# Fitting a helical minibinder to a VapC ribonuclease

Let's begin with the surface our binder covers. It is a largely hydrophobic patch, built from several helices and a connecting loop, with acidic side chains toward one edge and a lysine toward another. It belongs to our target, a bacterial PIN domain ribonuclease of the VapC toxin family.

Here is the target: MNNIIVVDTDILIDSARSIQVAIDKLESLTNDYSIAISIITKMELIVGCRNKNELQNLEKFLRNYTLIAVNENISHKAVELLINYKLSHGLLIPDAFIAATVISINGYLLSKNQSDYRFINELNLHPYP

And here is the starting minibinder, 64 residues long: DNEEEIELLFMIYEEIKELLRKMRDSPGEMTAAEIIYLALAIQVFFELFERIVENIRREAEENQ

Computed backbone of the complex, before any changes:
């Protein structure tokens, strides 16, 4: 029962800013899931840092999460998702990579933006809040 | 027939072109999200292009 759940950027930001719904949700998931993040999420957080101190704090914060990089299989899956959903549903390129990451590890996605992902049939989208 | 994939390739090319113009003309207005989007769009463009070319090559081999 080691399901993996990938958490997106907005939930991590909320948690880092002490927003209770994000903290409570992340805590509740640790019993049933290994919590991971996509490299896309890490890059978004890094680019948002204003100085070395914020970057050091970010690295401490992320230490407890498994990082999933984009490999060849994930990249190919992201392209397949874009072929299937970009023209028809407006799937955004970063979201395709996040969804491809989750699908490739047979995991779940935790995201505040349910409508950005729910049309992807292969994706296990966890409820939030 | 690669028609849908080629249509997507053109769409991604236009997105890349628009972001590159912004980078040239107004670099201070580029957001973190736009920079990441551009990097990923370039990756997708080349992978989609490679996929299209491989399909054309395979079709040519099957017709021989």
């Amino acid at each position: 029962m080691n399901n993996i759940i990938v958490v997106d950027t907005d939930i991590l930001i909320d948690s880092a800013r002490s927003i209770q719904v994000a903290i409570d949700k992340l805590e509740s998931l640790t019993n049933d899931y290994s919590i991971a993040i996509s490299i896309i999420t890490k890059m978004e957080l890094i680019v948002g840092c204003r100085n070395k101190n914020e970057l050091q704090n970010l690295e401490k914060f992320l230490r407890n999460y498994t990082l999933i990089a984009v490999n060849e299989n994930i990249s190919h899956k992201a392209v397949e998702l874009l072929i299937n959903y970009k023209l028809s549903h407006g799937l955004l390129i970063p979201d395709a990579f996040i969804a491809a990451t989750v699908i490739s590890i047979n995991g779940y996605l935790l995201s505040k933006n349910q409508s950005d992902y729910r049309f992807i049939n292969e994706l296990n989208l966890h409820p939030y809040p | 027939d690669n028609e849908e994939e080629i249509e997507l390739l053109f769409m991604i090319y236009e997105e890349i072109k628009e972001l590159l113009r912004k980078m040239r003309d107004s670099p201070g207005e580029m957001t973190a999200a736009e920079i990441i989007y551009l990097a990923l769009a370039i990756q997708v463009f080349f992978e989609l292009f490679e996929r299209i070319v491989e399909n054309i090559r395979r079709e040519a081999e099957e017709n021989q």

The binder's first helix lies against target residues Leu82, Ile83, Lys86 and Leu87. Its second runs from the target's Val47, across Pro94 and Phe97, to Ser75 and Val79. Every structure and outcome you will meet comes from a prediction, with no binding measured in the laboratory. Each mutant is made from the running best and compared with it.

## Ile36Tyr

We start in the binder's second helix with Ile36Tyr, and predicted binding is far weaker. The isoleucine rests against the target's Met43 and Glu44, while the tyrosine mutant cannot be placed reliably at all. Perhaps the ring is a poor match for a spot that suits a compact hydrophobic group. We keep the starting design.

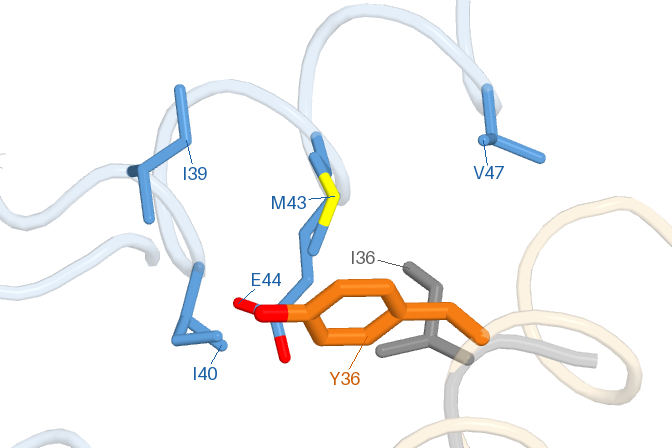
Ile36Tyr is overlaid on the earlier design's pose, with the old side chain gray, the new one orange, and target residues Ile39, Ile40, Met43, Glu44 and Val47 blue. Dashes in these pictures mark polar contacts in a single prediction; only those that persist from model to model count as bonds in the text.

## Glu47Gly

Further along that helix, Glu47Gly weakens predicted binding. Glutamate hydrogen-bonds to the target's Ser75 and leans on Val79, whereas glycine only grazes Val79. Nearby, the target's Lys86 trades contact with binder Met11 for Ile12. The cost may come from the lost side chain, or from glycine's tendency to loosen helices.

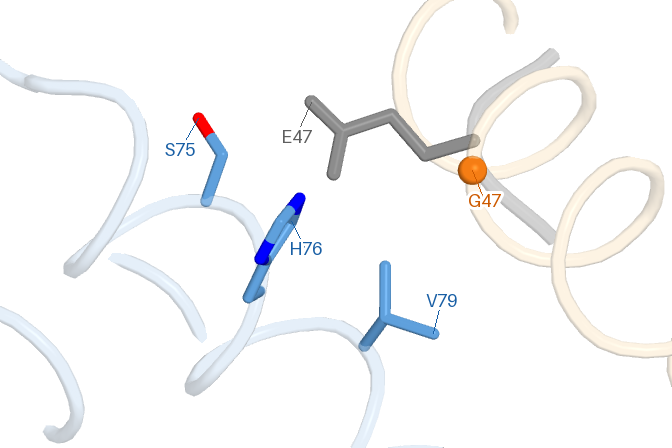
Glu47Gly is shown beside the target's Ser75, His76 and Val79.

## Leu8Glu

Now we cross to the first helix, where Leu8Glu makes predicted binding much weaker. Leucine nestles among the target's Leu82, Ile83 and Lys86; with glutamate, no dependable arrangement emerges. Burying a carboxylate means stripping away its water, a price that the neighboring lysine presumably cannot repay.

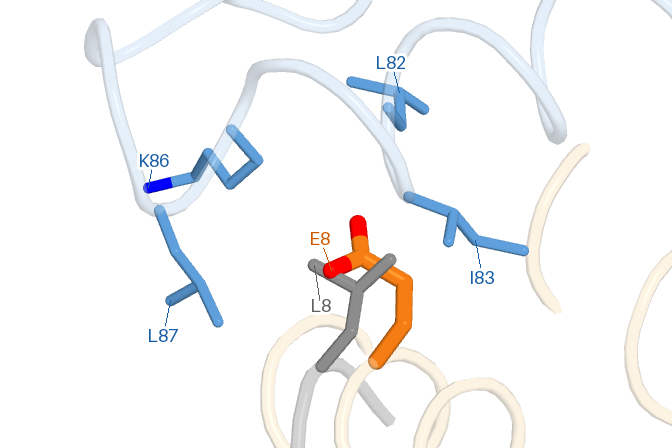
Leu8Glu appears among target residues Leu82, Ile83, Lys86 and Leu87.

## Ile12Ser and Ala32Ile

This mutant combines Ile12Ser and Ala32Ile, one in each helix, and its predicted binding is far weaker. Beforehand, Ile12 just brushes the target's Lys86 and Ala32 sits against its Val47. Afterward, the binder's placement is uncertain. Either lost hydrophobic surface or added bulk could be responsible, and we cannot separate them.

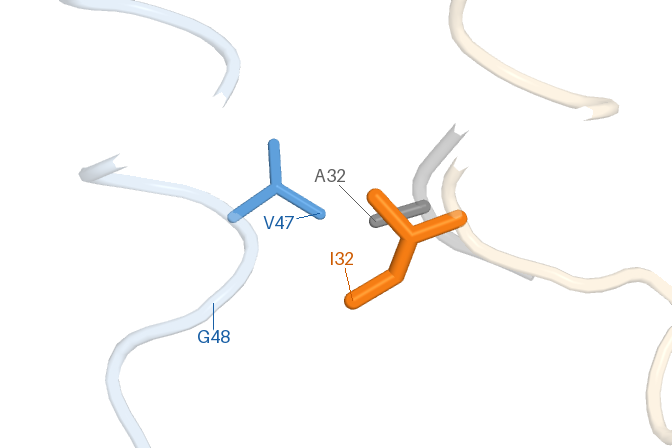
Ala32Ile is laid onto the earlier design's pose, near the target's Val47 and Gly48.

## Gln43Tyr

With Gln43Tyr, in the second helix, predicted binding is stronger. Like glutamine, tyrosine hydrogen-bonds to the target's Ser75 and touches Phe97, but it also lies snugly against the serine. Its ring plausibly fills the site better while still offering a polar tip.

Elsewhere, binder Ile12 settles against target Lys86, while binder Glu47 lets go of Ser75 and Leu48 leaves Val79. This mutant becomes the running best.

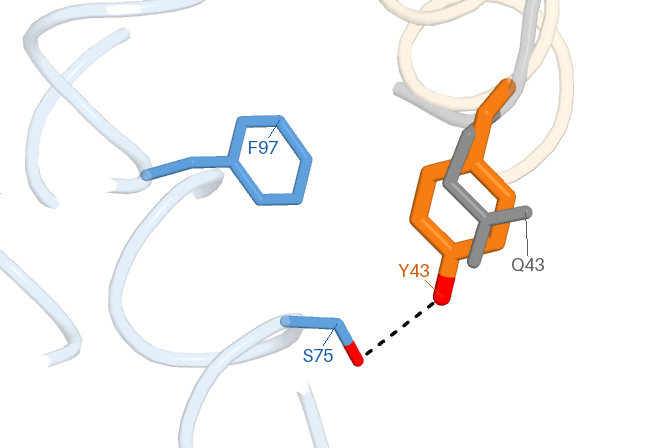
Gln43Tyr is drawn with the target's Ser75 and Phe97.

## Ile12Val and Val44Met

Pair Ile12Val with Val44Met, and predicted binding weakens sharply. In the running best, Ile12 touches the target's Lys86, and Val44, on the second helix, meets its Leu82 and Phe97. The mutant has no convincing docked position. Methionine may be too long for that space, although the shortened residue 12 could also matter.

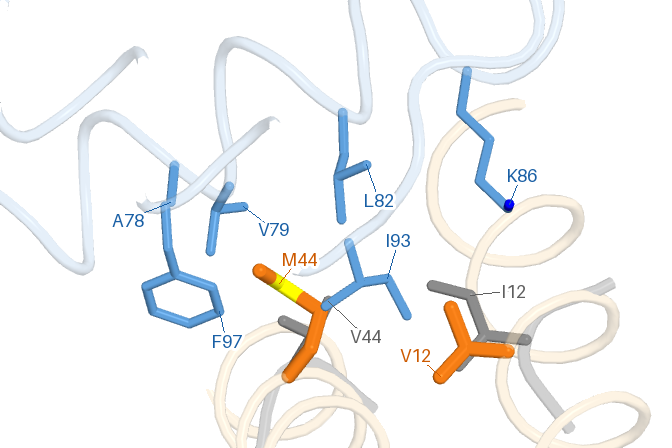
Val44Met and Ile12Val are shown with target residues Ala78, Val79, Leu82, Lys86, Ile93 and Phe97.

## Ile36Lys

Ile36Lys gives far weaker predicted binding. You might expect lysine to pair with the target's Glu44, but the isoleucine's contacts with Met43 and Glu44 give way to a complex too uncertain to read. A nearby opposite charge seems no substitute for hydrophobic fit.

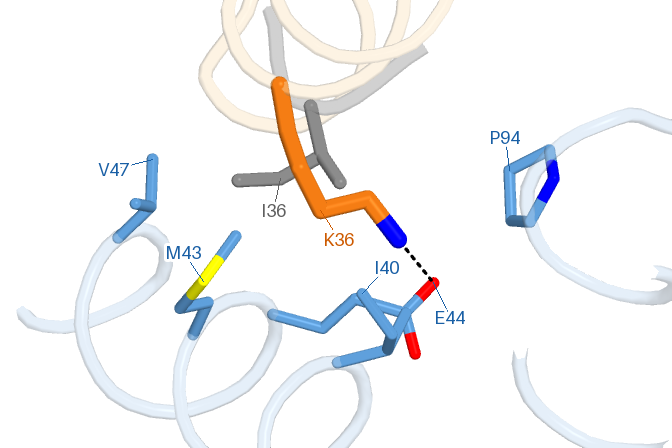
Ile36Lys appears with the target's Ile40, Met43, Glu44, Val47 and Pro94.

## Ala33Arg

One helical turn away, Ala33Arg strengthens predicted binding. Alanine has no consistent partner, but arginine reaches the target's Asp10 and Glu44 and forms salt bridges. Binder Ile35 also gains contact with target Val47, and Tyr37 with Leu92. Positive charge probably helps here because it reaches the acidic edge without sacrificing an existing contact. We carry Arg33 forward alongside Tyr43.

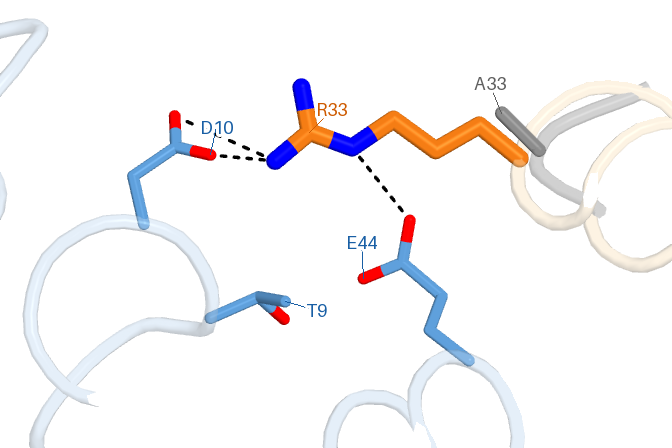
Ala33Arg is shown with target residues Thr9, Asp10 and Glu44.

## Tyr37Phe

Tyr37Phe removes a hydroxyl from the second helix, and predicted binding is weaker. The ring still lies against the target's Ile93 and Pro94, but the hydrogen bond to Lys86 and the contact with Leu92 disappear. That suggests the hydroxyl helps hold the target's loop, and the tyrosine stays.

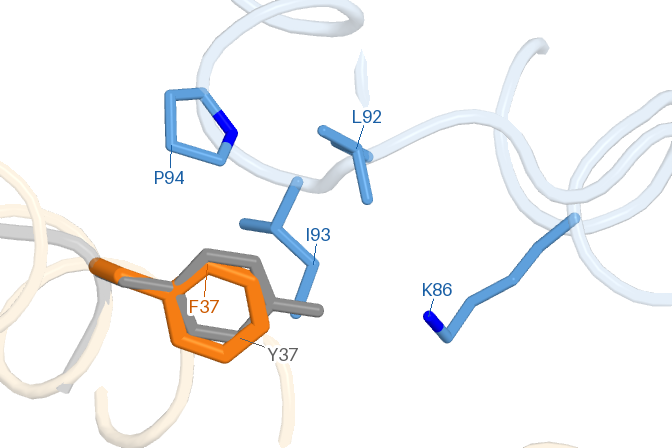
Tyr37Phe is drawn beside the target's Lys86, Leu92, Ile93 and Pro94.

## Leu40Ile

Leu40Ile exchanges isomers in the middle of the second helix, and predicted binding is much weaker. The binder's leucine touches the target's own Ile40, along with Pro94 and Phe97. The replacement keeps those neighbors and adds Ile93, so the contacts don't explain the result. Branching closer to the backbone might strain the fit or the helix.

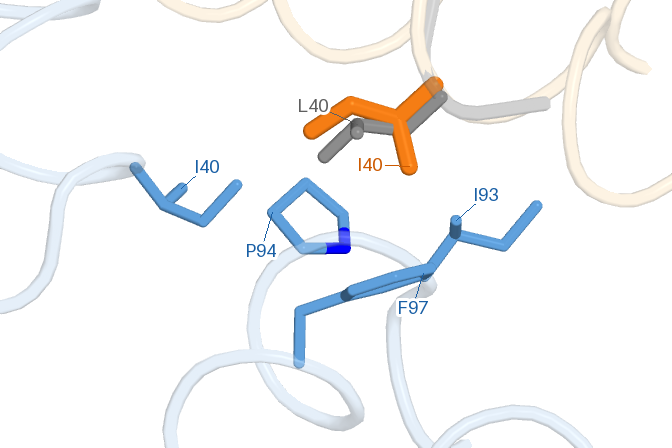
The binder's Leu40Ile is shown among target residues Ile40, Ile93, Pro94 and Phe97.

## Ile36Tyr and Leu40Ile

What about Ile36Tyr and Leu40Ile together? Predicted binding is again far weaker. The original side chains span the target from Met43 and Glu44 to Pro94 and Phe97, and without them the binder finds no trustworthy position. Each replacement is unfavorable alone, and we see no sign that one rescues the other.

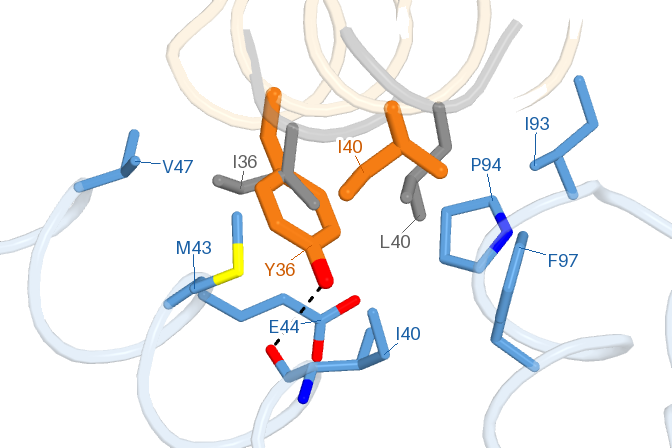
Ile36Tyr and Leu40Ile appear with the target's Ile40, Met43, Glu44, Val47, Ile93, Pro94 and Phe97.

## Glu15Met

Back on the first helix, Glu15Met greatly weakens predicted binding. A salt bridge to the target's Lys86 is exchanged for a hydrophobic contact with Ile93. Binder Leu40 also gains Ile93, but Leu8 loses target Leu87, and Ile12 loses Lys86 and Ile93. The charge pair may help seat this whole helix.

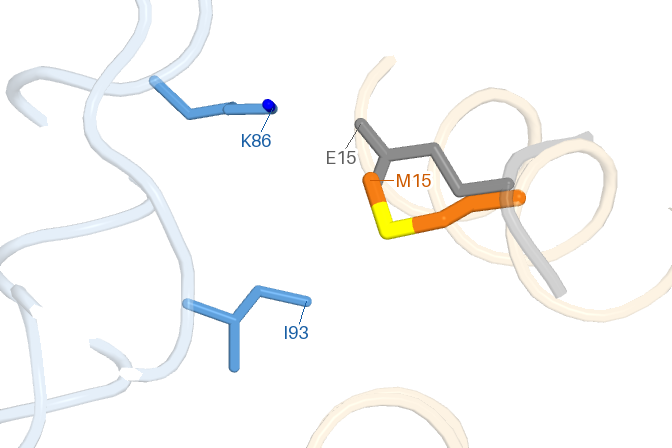
Glu15Met is shown near target residues Lys86 and Ile93.

## Asp1Ser and Glu50Lys

Next come Asp1Ser, at the binder's amino terminus, and Glu50Lys, in its second helix; together they give stronger predicted binding. Neither position has a lasting contact with the target, before or after, so the contacts offer no explanation. Making this acidic binder less negative might help, but we cannot credit either replacement alone. Both join the running best.

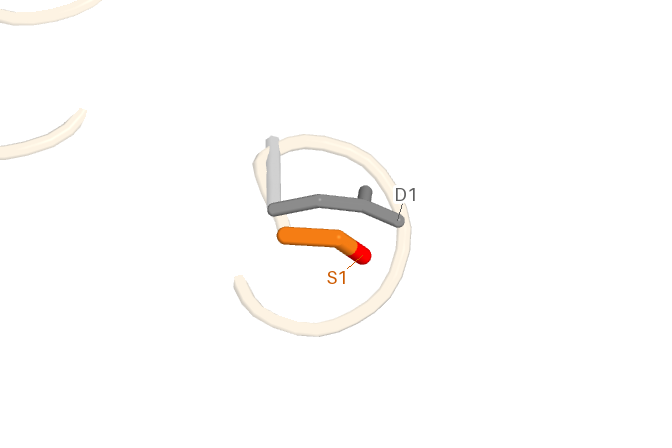
Asp1Ser is shown with no target residue close enough to draw.

## Glu15Tyr

With Glu15Tyr, predicted binding becomes far weaker. Like methionine, tyrosine touches the target's Ile93 and gives up the salt bridge to Lys86. Binder Met11 and Ile12 lose that lysine too, and Leu8 loses target Leu87. Both uncharged replacements therefore point to glutamate's charge as the likely asset.

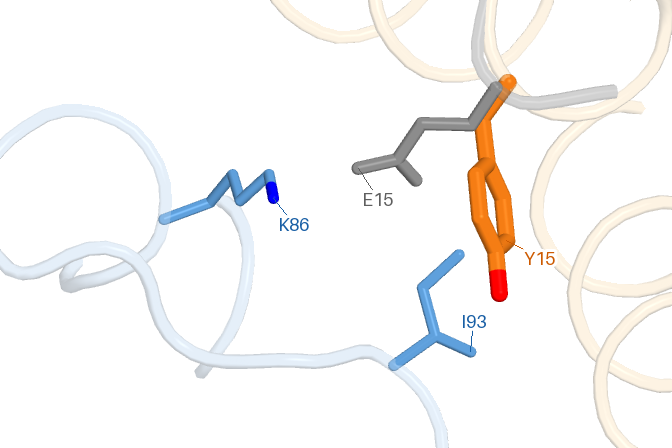
Glu15Tyr is drawn with the target's Lys86 and Ile93.

## Leu40Tyr

Leu40Tyr leaves predicted binding much weaker. Where leucine fits against the target's Ile40, Pro94 and Phe97, tyrosine yields no credible binding arrangement. Taken with the isoleucine result, this suggests a site that is selective about both size and shape.

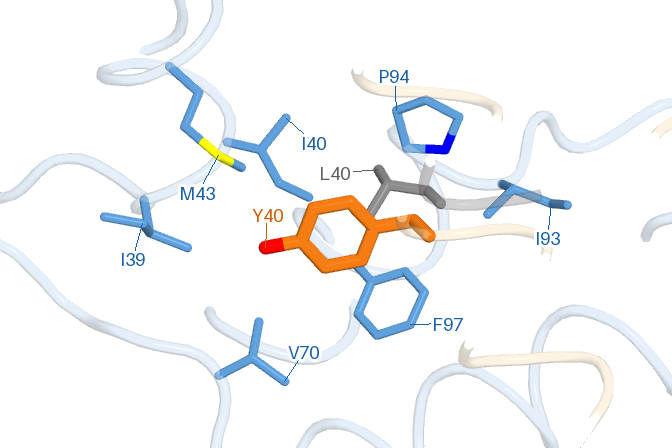
The binder's Leu40Tyr appears among target residues including Ile40, Met43, Val70, Pro94 and Phe97.

## Ile36Glu

For Ile36Glu, predicted binding is far weaker. Glutamate still touches the target's Glu44, bringing like charges together, and no longer meets Met43. Binder Leu8 also loses target Leu87, and Ile12 loses Lys86 and Ile93. Repulsion may contribute, but tyrosine and lysine fare badly here too, so the likelier common cause is losing isoleucine's compact, nonpolar shape.

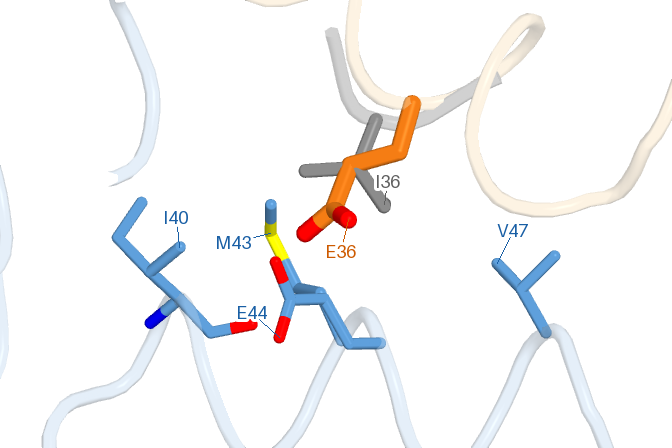
Ile36Glu is shown beside the target's Ile40, Met43, Glu44 and Val47.

## Asp1Ser, Ala33Arg, Gln43Tyr and Glu50Lys together

The overall best design carries these four replacements. Its interface is modelled with confidence, and its predicted binding is far stronger than the starting design's.

Here is its sequence: SNEEEIELLFMIYEEIKELLRKMRDSPGEMTAREIIYLALAIYVFFELFKRIVENIRREAEENQ

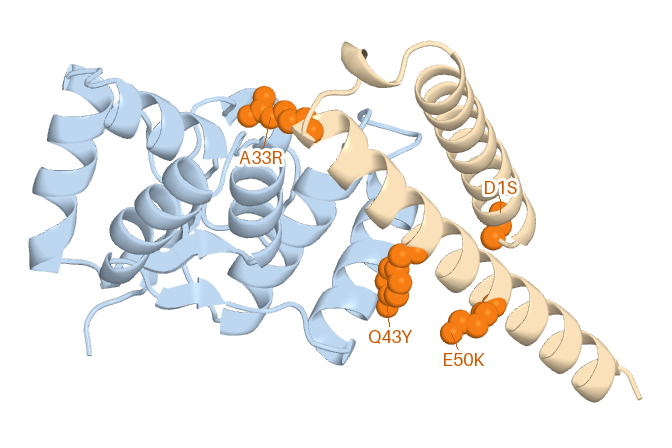
The whole final complex is shown with the target pale blue, the binder pale orange, and side chains that differ from the start as orange spheres.

So what does this target want from a binder? The predictions favor a closely fitted aliphatic center: binder Leu8 against the target's Leu82 and Ile83, Ile36 against Met43, and Leu40 against Pro94 and Phe97. Binder Val44 may belong here too, though it is never changed alone.

Around that center, they favor matched polar groups. Binder Glu15 and Tyr37 offer the target's Lys86 a negative charge and a hydroxyl, Arg33 reaches its Asp10 and Glu44, and Tyr43 brings a hydroxyl and a ring to its Ser75 and Phe97. Away from the interface, Ser1 and Lys50 are favored as a pair, for reasons that remain unclear.

The same predictions tell you to avoid glutamate at binder position 8, charge or an aromatic ring at 36, altered branching or extra bulk at 40, glycine at 47, and replacements that deprive the target's Lys86 of a polar partner.